The target was a DUF1843 domain-containing protein, or possibly one domain of it, and the binder was a 116-residue nanobody.

Target sequence: MKNFANAEFSPEVIDLMTIALEAAVATLPEPVHSSHVNALAESILRTAGAGERDILNLQRIALMELQLATRN

Starting nanobody: EVKLVESGGGLVQPGGSLRLSCAASGSTLRMNEMGWYRQTPGKQRDLVADIDIDGSTNYGDSVKGRFTISRDNTKNTVYLQMNSLKPEDTAVYYCYGILAEVLGYWGQGTQVTVSS

In silico complex, binder last:
Amino acid sequence: MKNFANAEFSPEVIDLMTIALEAAVATLPEPVHSSHVNALAESILRTAGAGERDILNLQRIALMELQLATRN
Amino acid sequence: EVKLVESGGGLVQPGGSLRLSCAASGSTLRMNEMGWYRQTPGKQRDLVADIDIDGSTNYGDSVKGRFTISRDNTKNTVYLQMNSLKPEDTAVYYCYGILAEVLGYWGQGTQVTVSS
């Protein structure tokens, strides 16, 4: 059976993560690279797994982590 | 909010055909993978077929050669053409999609019944 990385989250938390991801991607300059989208999603998954539930915090932390990763 | 909406299920006679559709709405992002599982009562979901964004496909052994999966990336939609249907294909068919390689979503399921 297919197990997703988000399988342990409630539908409500998955919605928050999805909203945060889409909001974060919307701030990226075009063209949007799939590797950047994936990195944002991984950050949001990790941060939500640590207990964060505020959409703006999920979005902001993910963008910060992406900025740091792309400068290295 | 991302939602997967299945359609196309129903009742069909053995040897018949059905075409399932599943559309992902609520996101401008393309799914990295979409596909179908099926489930009969009291059993785990079994893989039917999947397709990635590049068009690479996998099929469950029991449907290979009879079912064809395809996708329309411009609509974030996956299709399952089911030919030569058998009573053993009777199940609830669930669409799934994976966004950003990590976020997975399931549809609500559509009933397919193959019976005389």

The site combined the target's N-terminal loop (Met1 to Asn6) with helical surfaces spanning Ile14 to Val25 and Ser34 to Leu45. The nanobody met it through CDR3, CDR1 and part of its framework. Numbering is sequential along each chain, not by an antibody scheme. All structures and outcomes here were predicted by models, and none was tested experimentally. Each step was compared with the parent sequence, the best design up to that point.

## Step 1: L103A

Binder Leu103, in CDR3, packed against target Asn6. With L103A introduced, predicted binding was far looser. No reliable pose emerged, but alanine probably removed bulk needed to seat the loop.

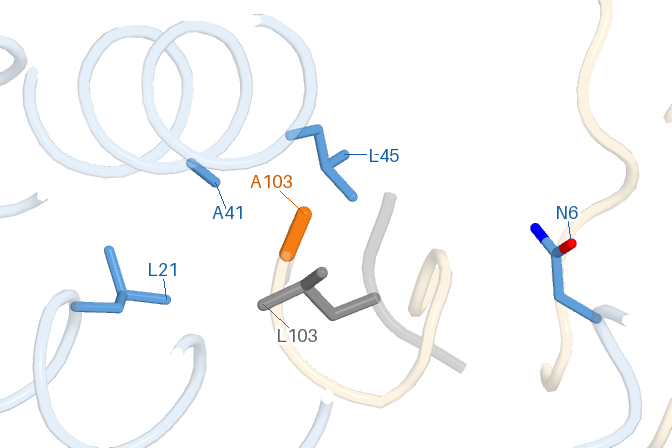
L103A near target Asn6, Leu21, Ala41 and Leu45, with the old side chain gray, the new one orange and target residues blue. The close-ups each come from a single predicted structure, whose polar contacts are dashed; the text goes by what most predictions agree on, which may be fewer bonds.

## Step 2: G26L

Binder Gly26, in CDR1, only grazed target Glu22. As for G26L, modelled binding was essentially unaffected, and the parent sequence stayed. Leucine made equally little contact, and binder Ser27 lost its hydrogen bond to that glutamate.

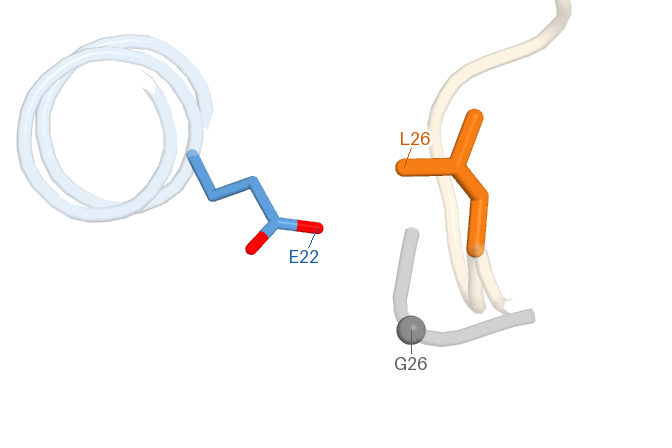
G26L beside target Glu22.

## Step 3: A100E

Binder Ala100, in CDR3, rested on target Val37. The computed verdict on A100E was severe impairment. The complex could not be modelled with confidence; a longer, charged side chain plausibly fitted poorly against the nonpolar valine.

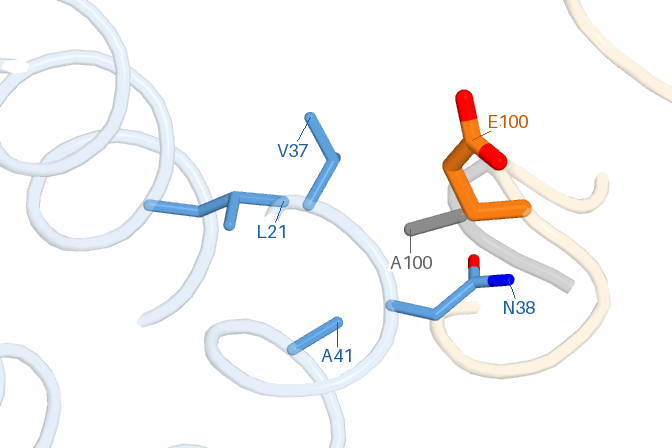
A100E near target Leu21, Val37, Asn38 and Ala41.

## Step 4: E33L and A100Y

Binder Glu33, in CDR1, formed a salt bridge with target Lys2, while binder Ala100 lay on target Val37. With E33L and A100Y together, predicted affinity fell below that of the parent sequence. The pose was uncertain, and either the missing charge or the bulky ring could have been responsible.

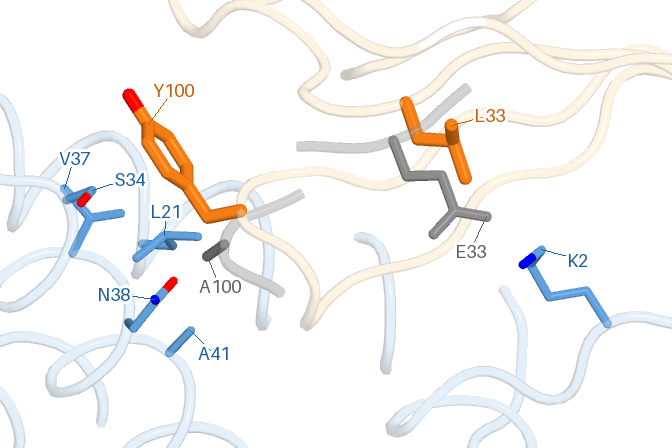
E33L and A100Y with target Lys2, Val37 and nearby residues.

## Step 5: G104F

Binder Gly104, in CDR3, made a backbone hydrogen bond to target Asn6. In silico, G104F lowered affinity sharply. No dependable structure resulted, though a ring may have been hard to accommodate where the two backbone regions ran close.

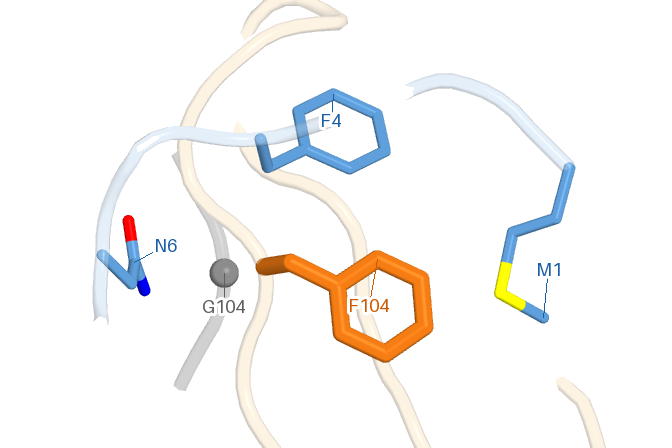
G104F near target Met1, Phe4 and Asn6.

## Step 6: A100G and L103Y

Binder Ala100 and Leu103 touched target Val37 and Asn6, respectively. Against the parent sequence, the variant carrying A100G and L103Y was predicted to bind worse. Its placement was unresolved, and the effects of shrinking one residue and enlarging the other could not be separated.

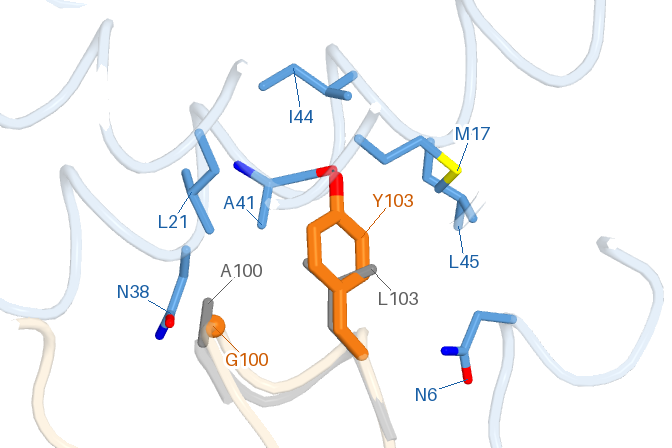
A100G and L103Y amid target residues including Asn6, Leu21, Asn38 and Leu45.

## Step 7: L29Y

Binder Leu29, in CDR1, packed on target Leu21 and Val25. Introducing L29Y gave looser predicted binding. There was no trustworthy pose, but this aliphatic patch may have suited leucine better than a larger, rigid ring with a polar tip.

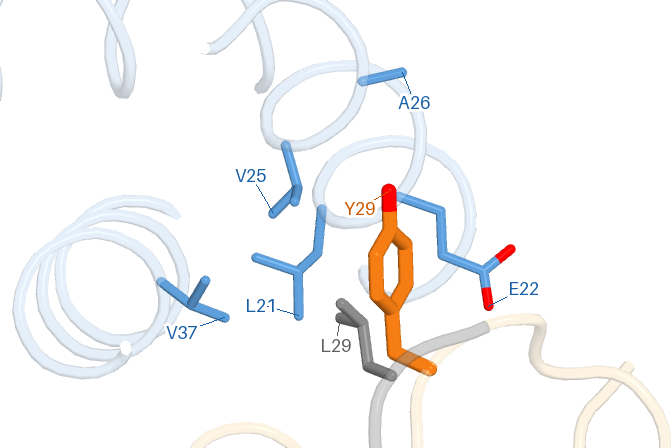
L29Y near target Leu21, Glu22 and Val25.

## Step 8: I98T

Binder Ile98, in CDR3, leaned on target Lys2 and Phe4. With I98T, modelled binding improved, and the mutation entered the parent sequence. Threonine kept only the Phe4 contact, while binder Ala100 gained packing on target Asn38 and binder Glu101 gained a backbone hydrogen bond to it. The smaller residue may have let CDR3 settle closer to that helix.

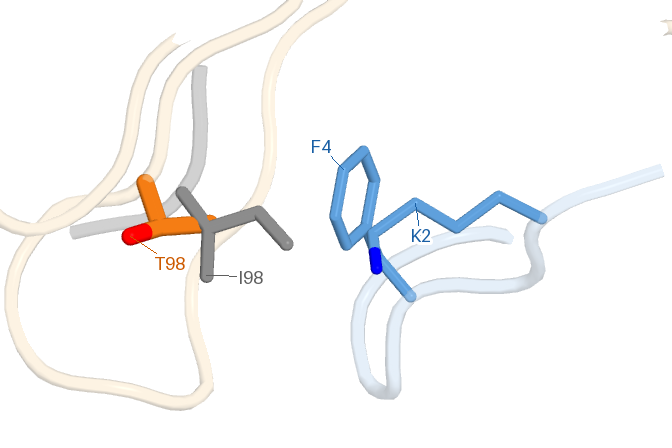
I98T beside target Lys2 and Phe4.

## Step 9: Y96F

Binder Tyr96, at the base of CDR3, packed against target Lys2 and Phe4. The computed verdict on Y96F was little change, so tyrosine was retained. Phenylalanine held on to Phe4 but not Lys2, suggesting that the hydroxyl contributed little.

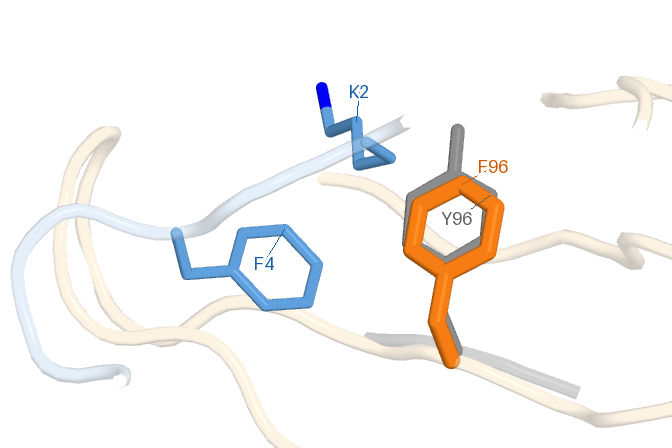
Y96F beside target Lys2 and Phe4.

## Step 10: Y105V

Binder Tyr105, in CDR3, packed on target Ile14 and hydrogen-bonded to target Thr18. Y105V left predicted affinity diminished. Valine lost both interactions and merely brushed target Phe4, apparently too short to span the gap. New packing elsewhere, including binder Val2 and Leu99 on target Thr18, did not compensate.

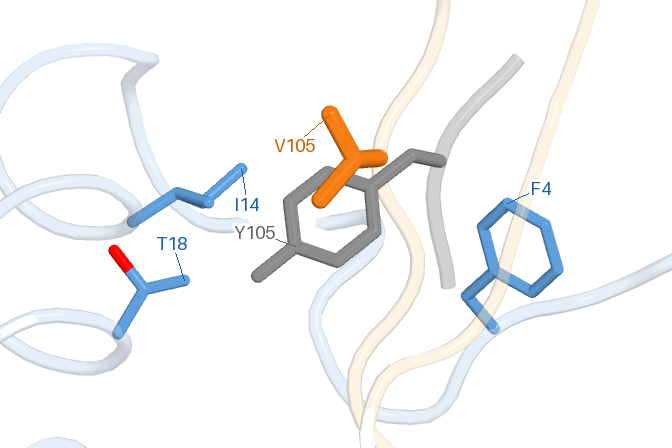
Y105V with target Phe4, Ile14 and Thr18.

## Step 11: G104Y

Binder Gly104 still bonded through its backbone to target Asn6. In silico, G104Y greatly reduced affinity. As with phenylalanine, no convincing pose was found, consistent with too little room for a ring.

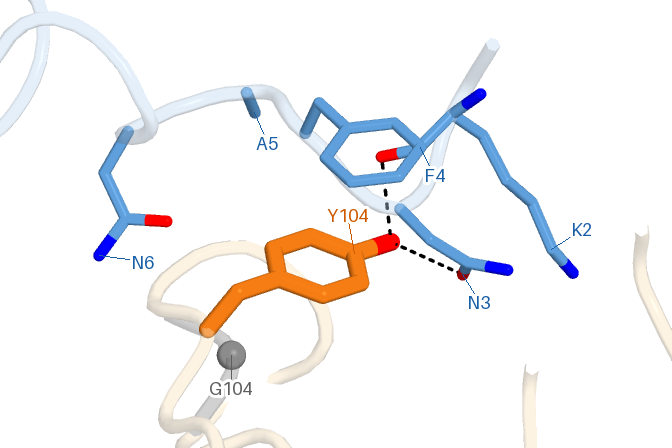
G104Y along target residues Lys2 to Asn6.

## Step 12: T98I and G104S

Binder Thr98 touched target Phe4, and binder Gly104 bonded to target Asn6. The T98I and G104S variant was predicted to bind worse than the parent sequence. Both new residues packed on Phe4, and serine kept the backbone bond while adding another hydrogen bond to Asn6. However, the step 8 gains at target Asn38 vanished, as did binder Val102's packing on target Glu42. Restoring isoleucine could explain the decline, leaving serine's own effect unknown.

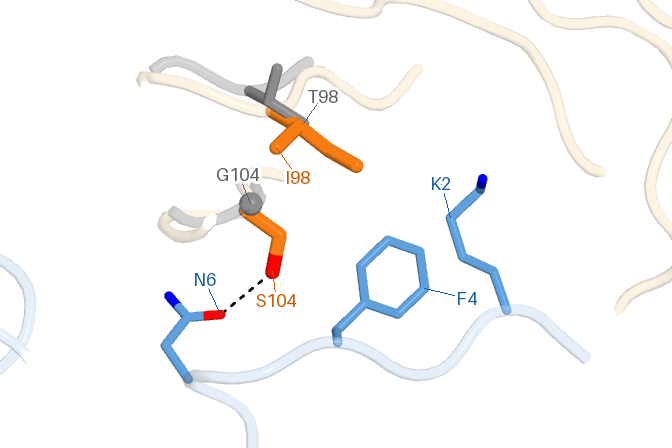
T98I and G104S near target Lys2, Phe4 and Asn6.

## Step 13: Y105M

Binder Tyr105 bridged target Ile14 and Thr18. With Y105M introduced, predicted binding loosened. Like valine, methionine lost both contacts and only skimmed target Phe4. A longer, flexible hydrophobic chain seemed no substitute for the ring.

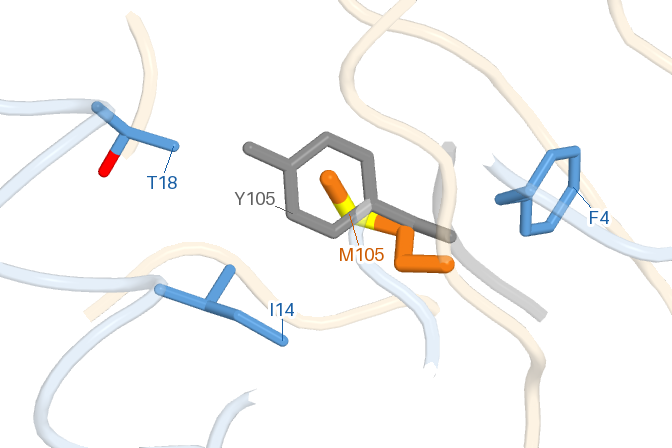
Y105M with target Phe4, Ile14 and Thr18.

## Step 14: E101G

Binder Glu101, in CDR3, packed on target Asn38 and hydrogen-bonded to it through both side chain and backbone. Under E101G, modelled binding suffered. Glycine scarcely reached Asn38, and binder Ala100 lost its contact there too, so the glutamate probably anchored this stretch of loop.

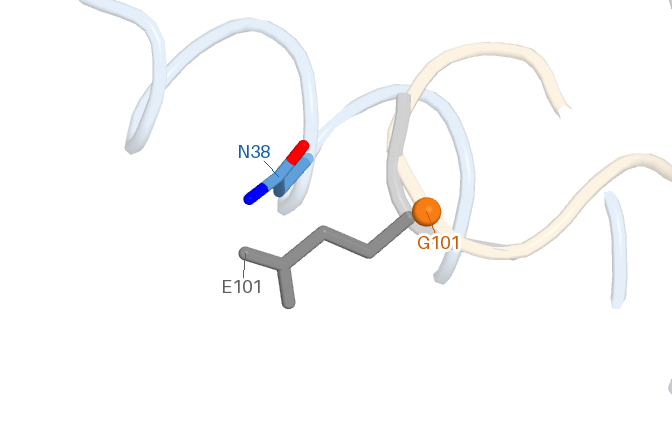
E101G beside target Asn38.

## Step 15: G104T

Binder Gly104 lay backbone-first against target Asn6. The computed verdict on G104T was impairment. Threonine preserved the backbone bond and packed on target Phe4, but binder Thr98 lost Phe4, binder Tyr37 lost target Lys2, and binder Glu1 lost a backbone bond to target Asp15. Even a modest side chain appeared to displace neighboring contacts.

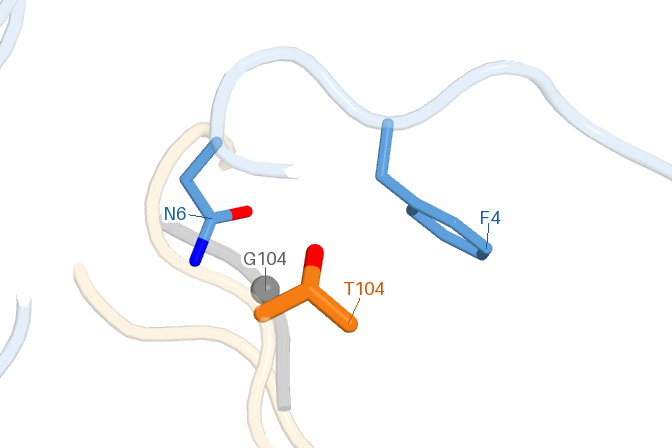
G104T near target Phe4 and Asn6.

## Step 16: A100E

With Thr98 in the parent sequence, binder Ala100 now touched target Val37 and Asn38. On this background, A100E diminished predicted affinity. Glutamate kept those contacts and reached target Ala41, but binder Glu101 lost its packing and backbone bond to Asn38. The added bulk probably pushed that anchor out of position.

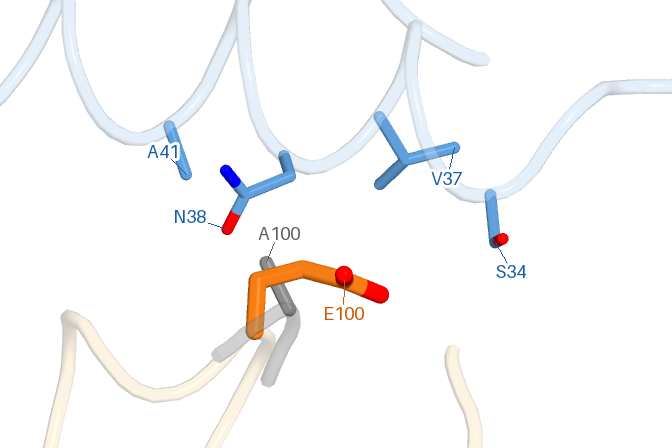
A100E near target Ser34, Val37, Asn38 and Ala41.

## Step 17: A100H

Binder Ala100 again started against target Val37 and Asn38. In silico, A100H cut affinity steeply. The pose could not be established, but the result fitted a shortage of space against this helix.

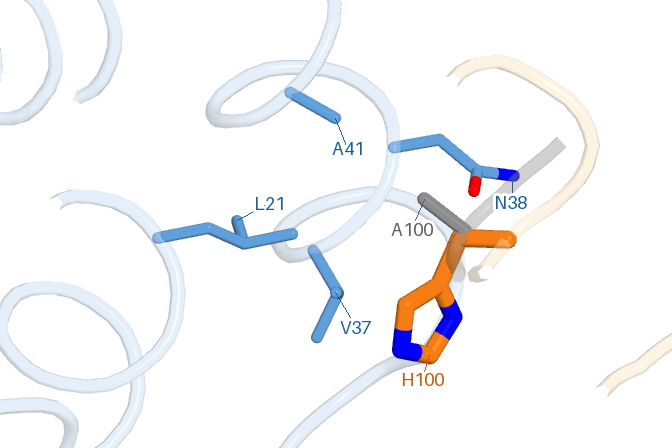
A100H near target Leu21, Val37, Asn38 and Ala41.

## Step 18: A100G

The methyl group of binder Ala100 faced target Val37 and Asn38. The A100G variant was predicted to bind better and became the parent sequence. Glycine only lightly touched target Val37, Asn38 and Ala41. Binder Glu101 came near the like-charged target Glu42, and binder Arg45 left target Met1, so the contacts did not explain the gain. Relief of crowding or greater backbone freedom was plausible. In hindsight, L103Y was the likelier liability in step 6, although the background differed.

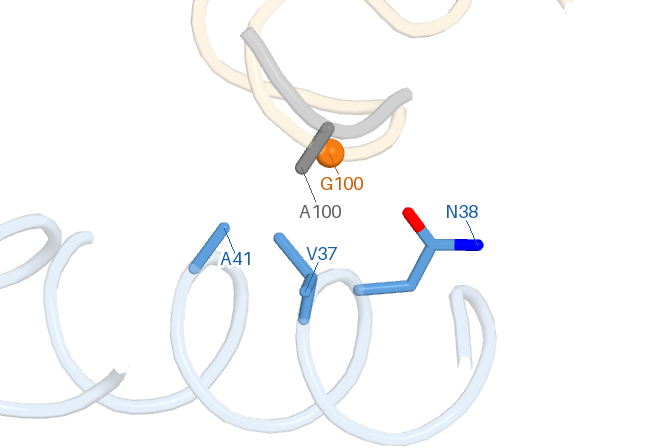
A100G near target Val37, Asn38 and Ala41.

## Step 19: R30I and Y105F

Binder Arg30, in CDR1, had no persistent target contact, while binder Tyr105 engaged target Ile14 and Thr18. Introducing R30I and Y105F gave tighter predicted binding, and both were kept. Ile30 likewise made no lasting contact, and Phe105 stayed on Ile14 without the hydrogen bond to Thr18. That bond seemed dispensable, but neither mutation could be credited alone.

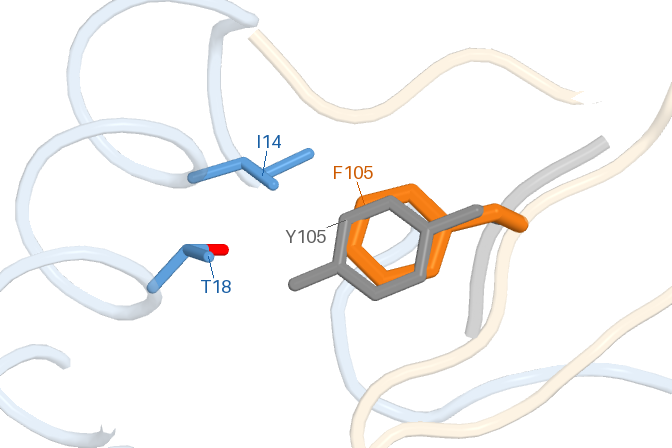
Y105F beside target Ile14 and Thr18.

## The design and its target

The best design carried R30I, I98T, A100G and Y105F. It was predicted to bind far better than the starting nanobody, with a confidently modelled interface.

Final sequence: EVKLVESGGGLVQPGGSLRLSCAASGSTLIMNEMGWYRQTPGKQRDLVADIDIDGSTNYGDSVKGRFTISRDNTKNTVYLQMNSLKPEDTAVYYCYGTLGEVLGFWGQGTQVTVSS

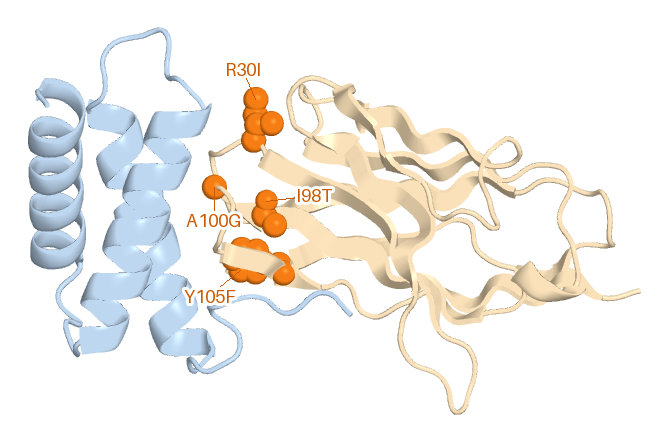
The final complex, with the target pale blue, the binder pale orange and side chains that differ from the start as orange spheres.

The predictions favored a close-fitting CDR3 across the target's N-terminal loop and helices. At target Phe4, this meant an aromatic binder residue at 96 and the smaller threonine at 98. Along target Asn6, they favored binder Gly104 for its backbone bond and Leu103 for packing, which extended to target Ala41 in the final model. At the target's Val37 and Asn38, they preferred glycine at binder position 100, followed by Glu101 to hold the asparagine.

Elsewhere, they favored a ring at binder position 105 over target Ile14, and binder Leu29 on target Leu21 and Val25. The binder's Glu33 salt bridge to target Lys2, Val102 on target Ala41 to Leu45, and Trp106 on target Lys2 and Phe4 remained, though none was tested by a mutation of its own.

The predictions argued against side chains larger than alanine at binder position 100, added bulk at 104, truncation at 101 or 103, tyrosine at 29, and non-aromatic replacements at 105. Extra local contacts were not favored when they came at the expense of their neighbors.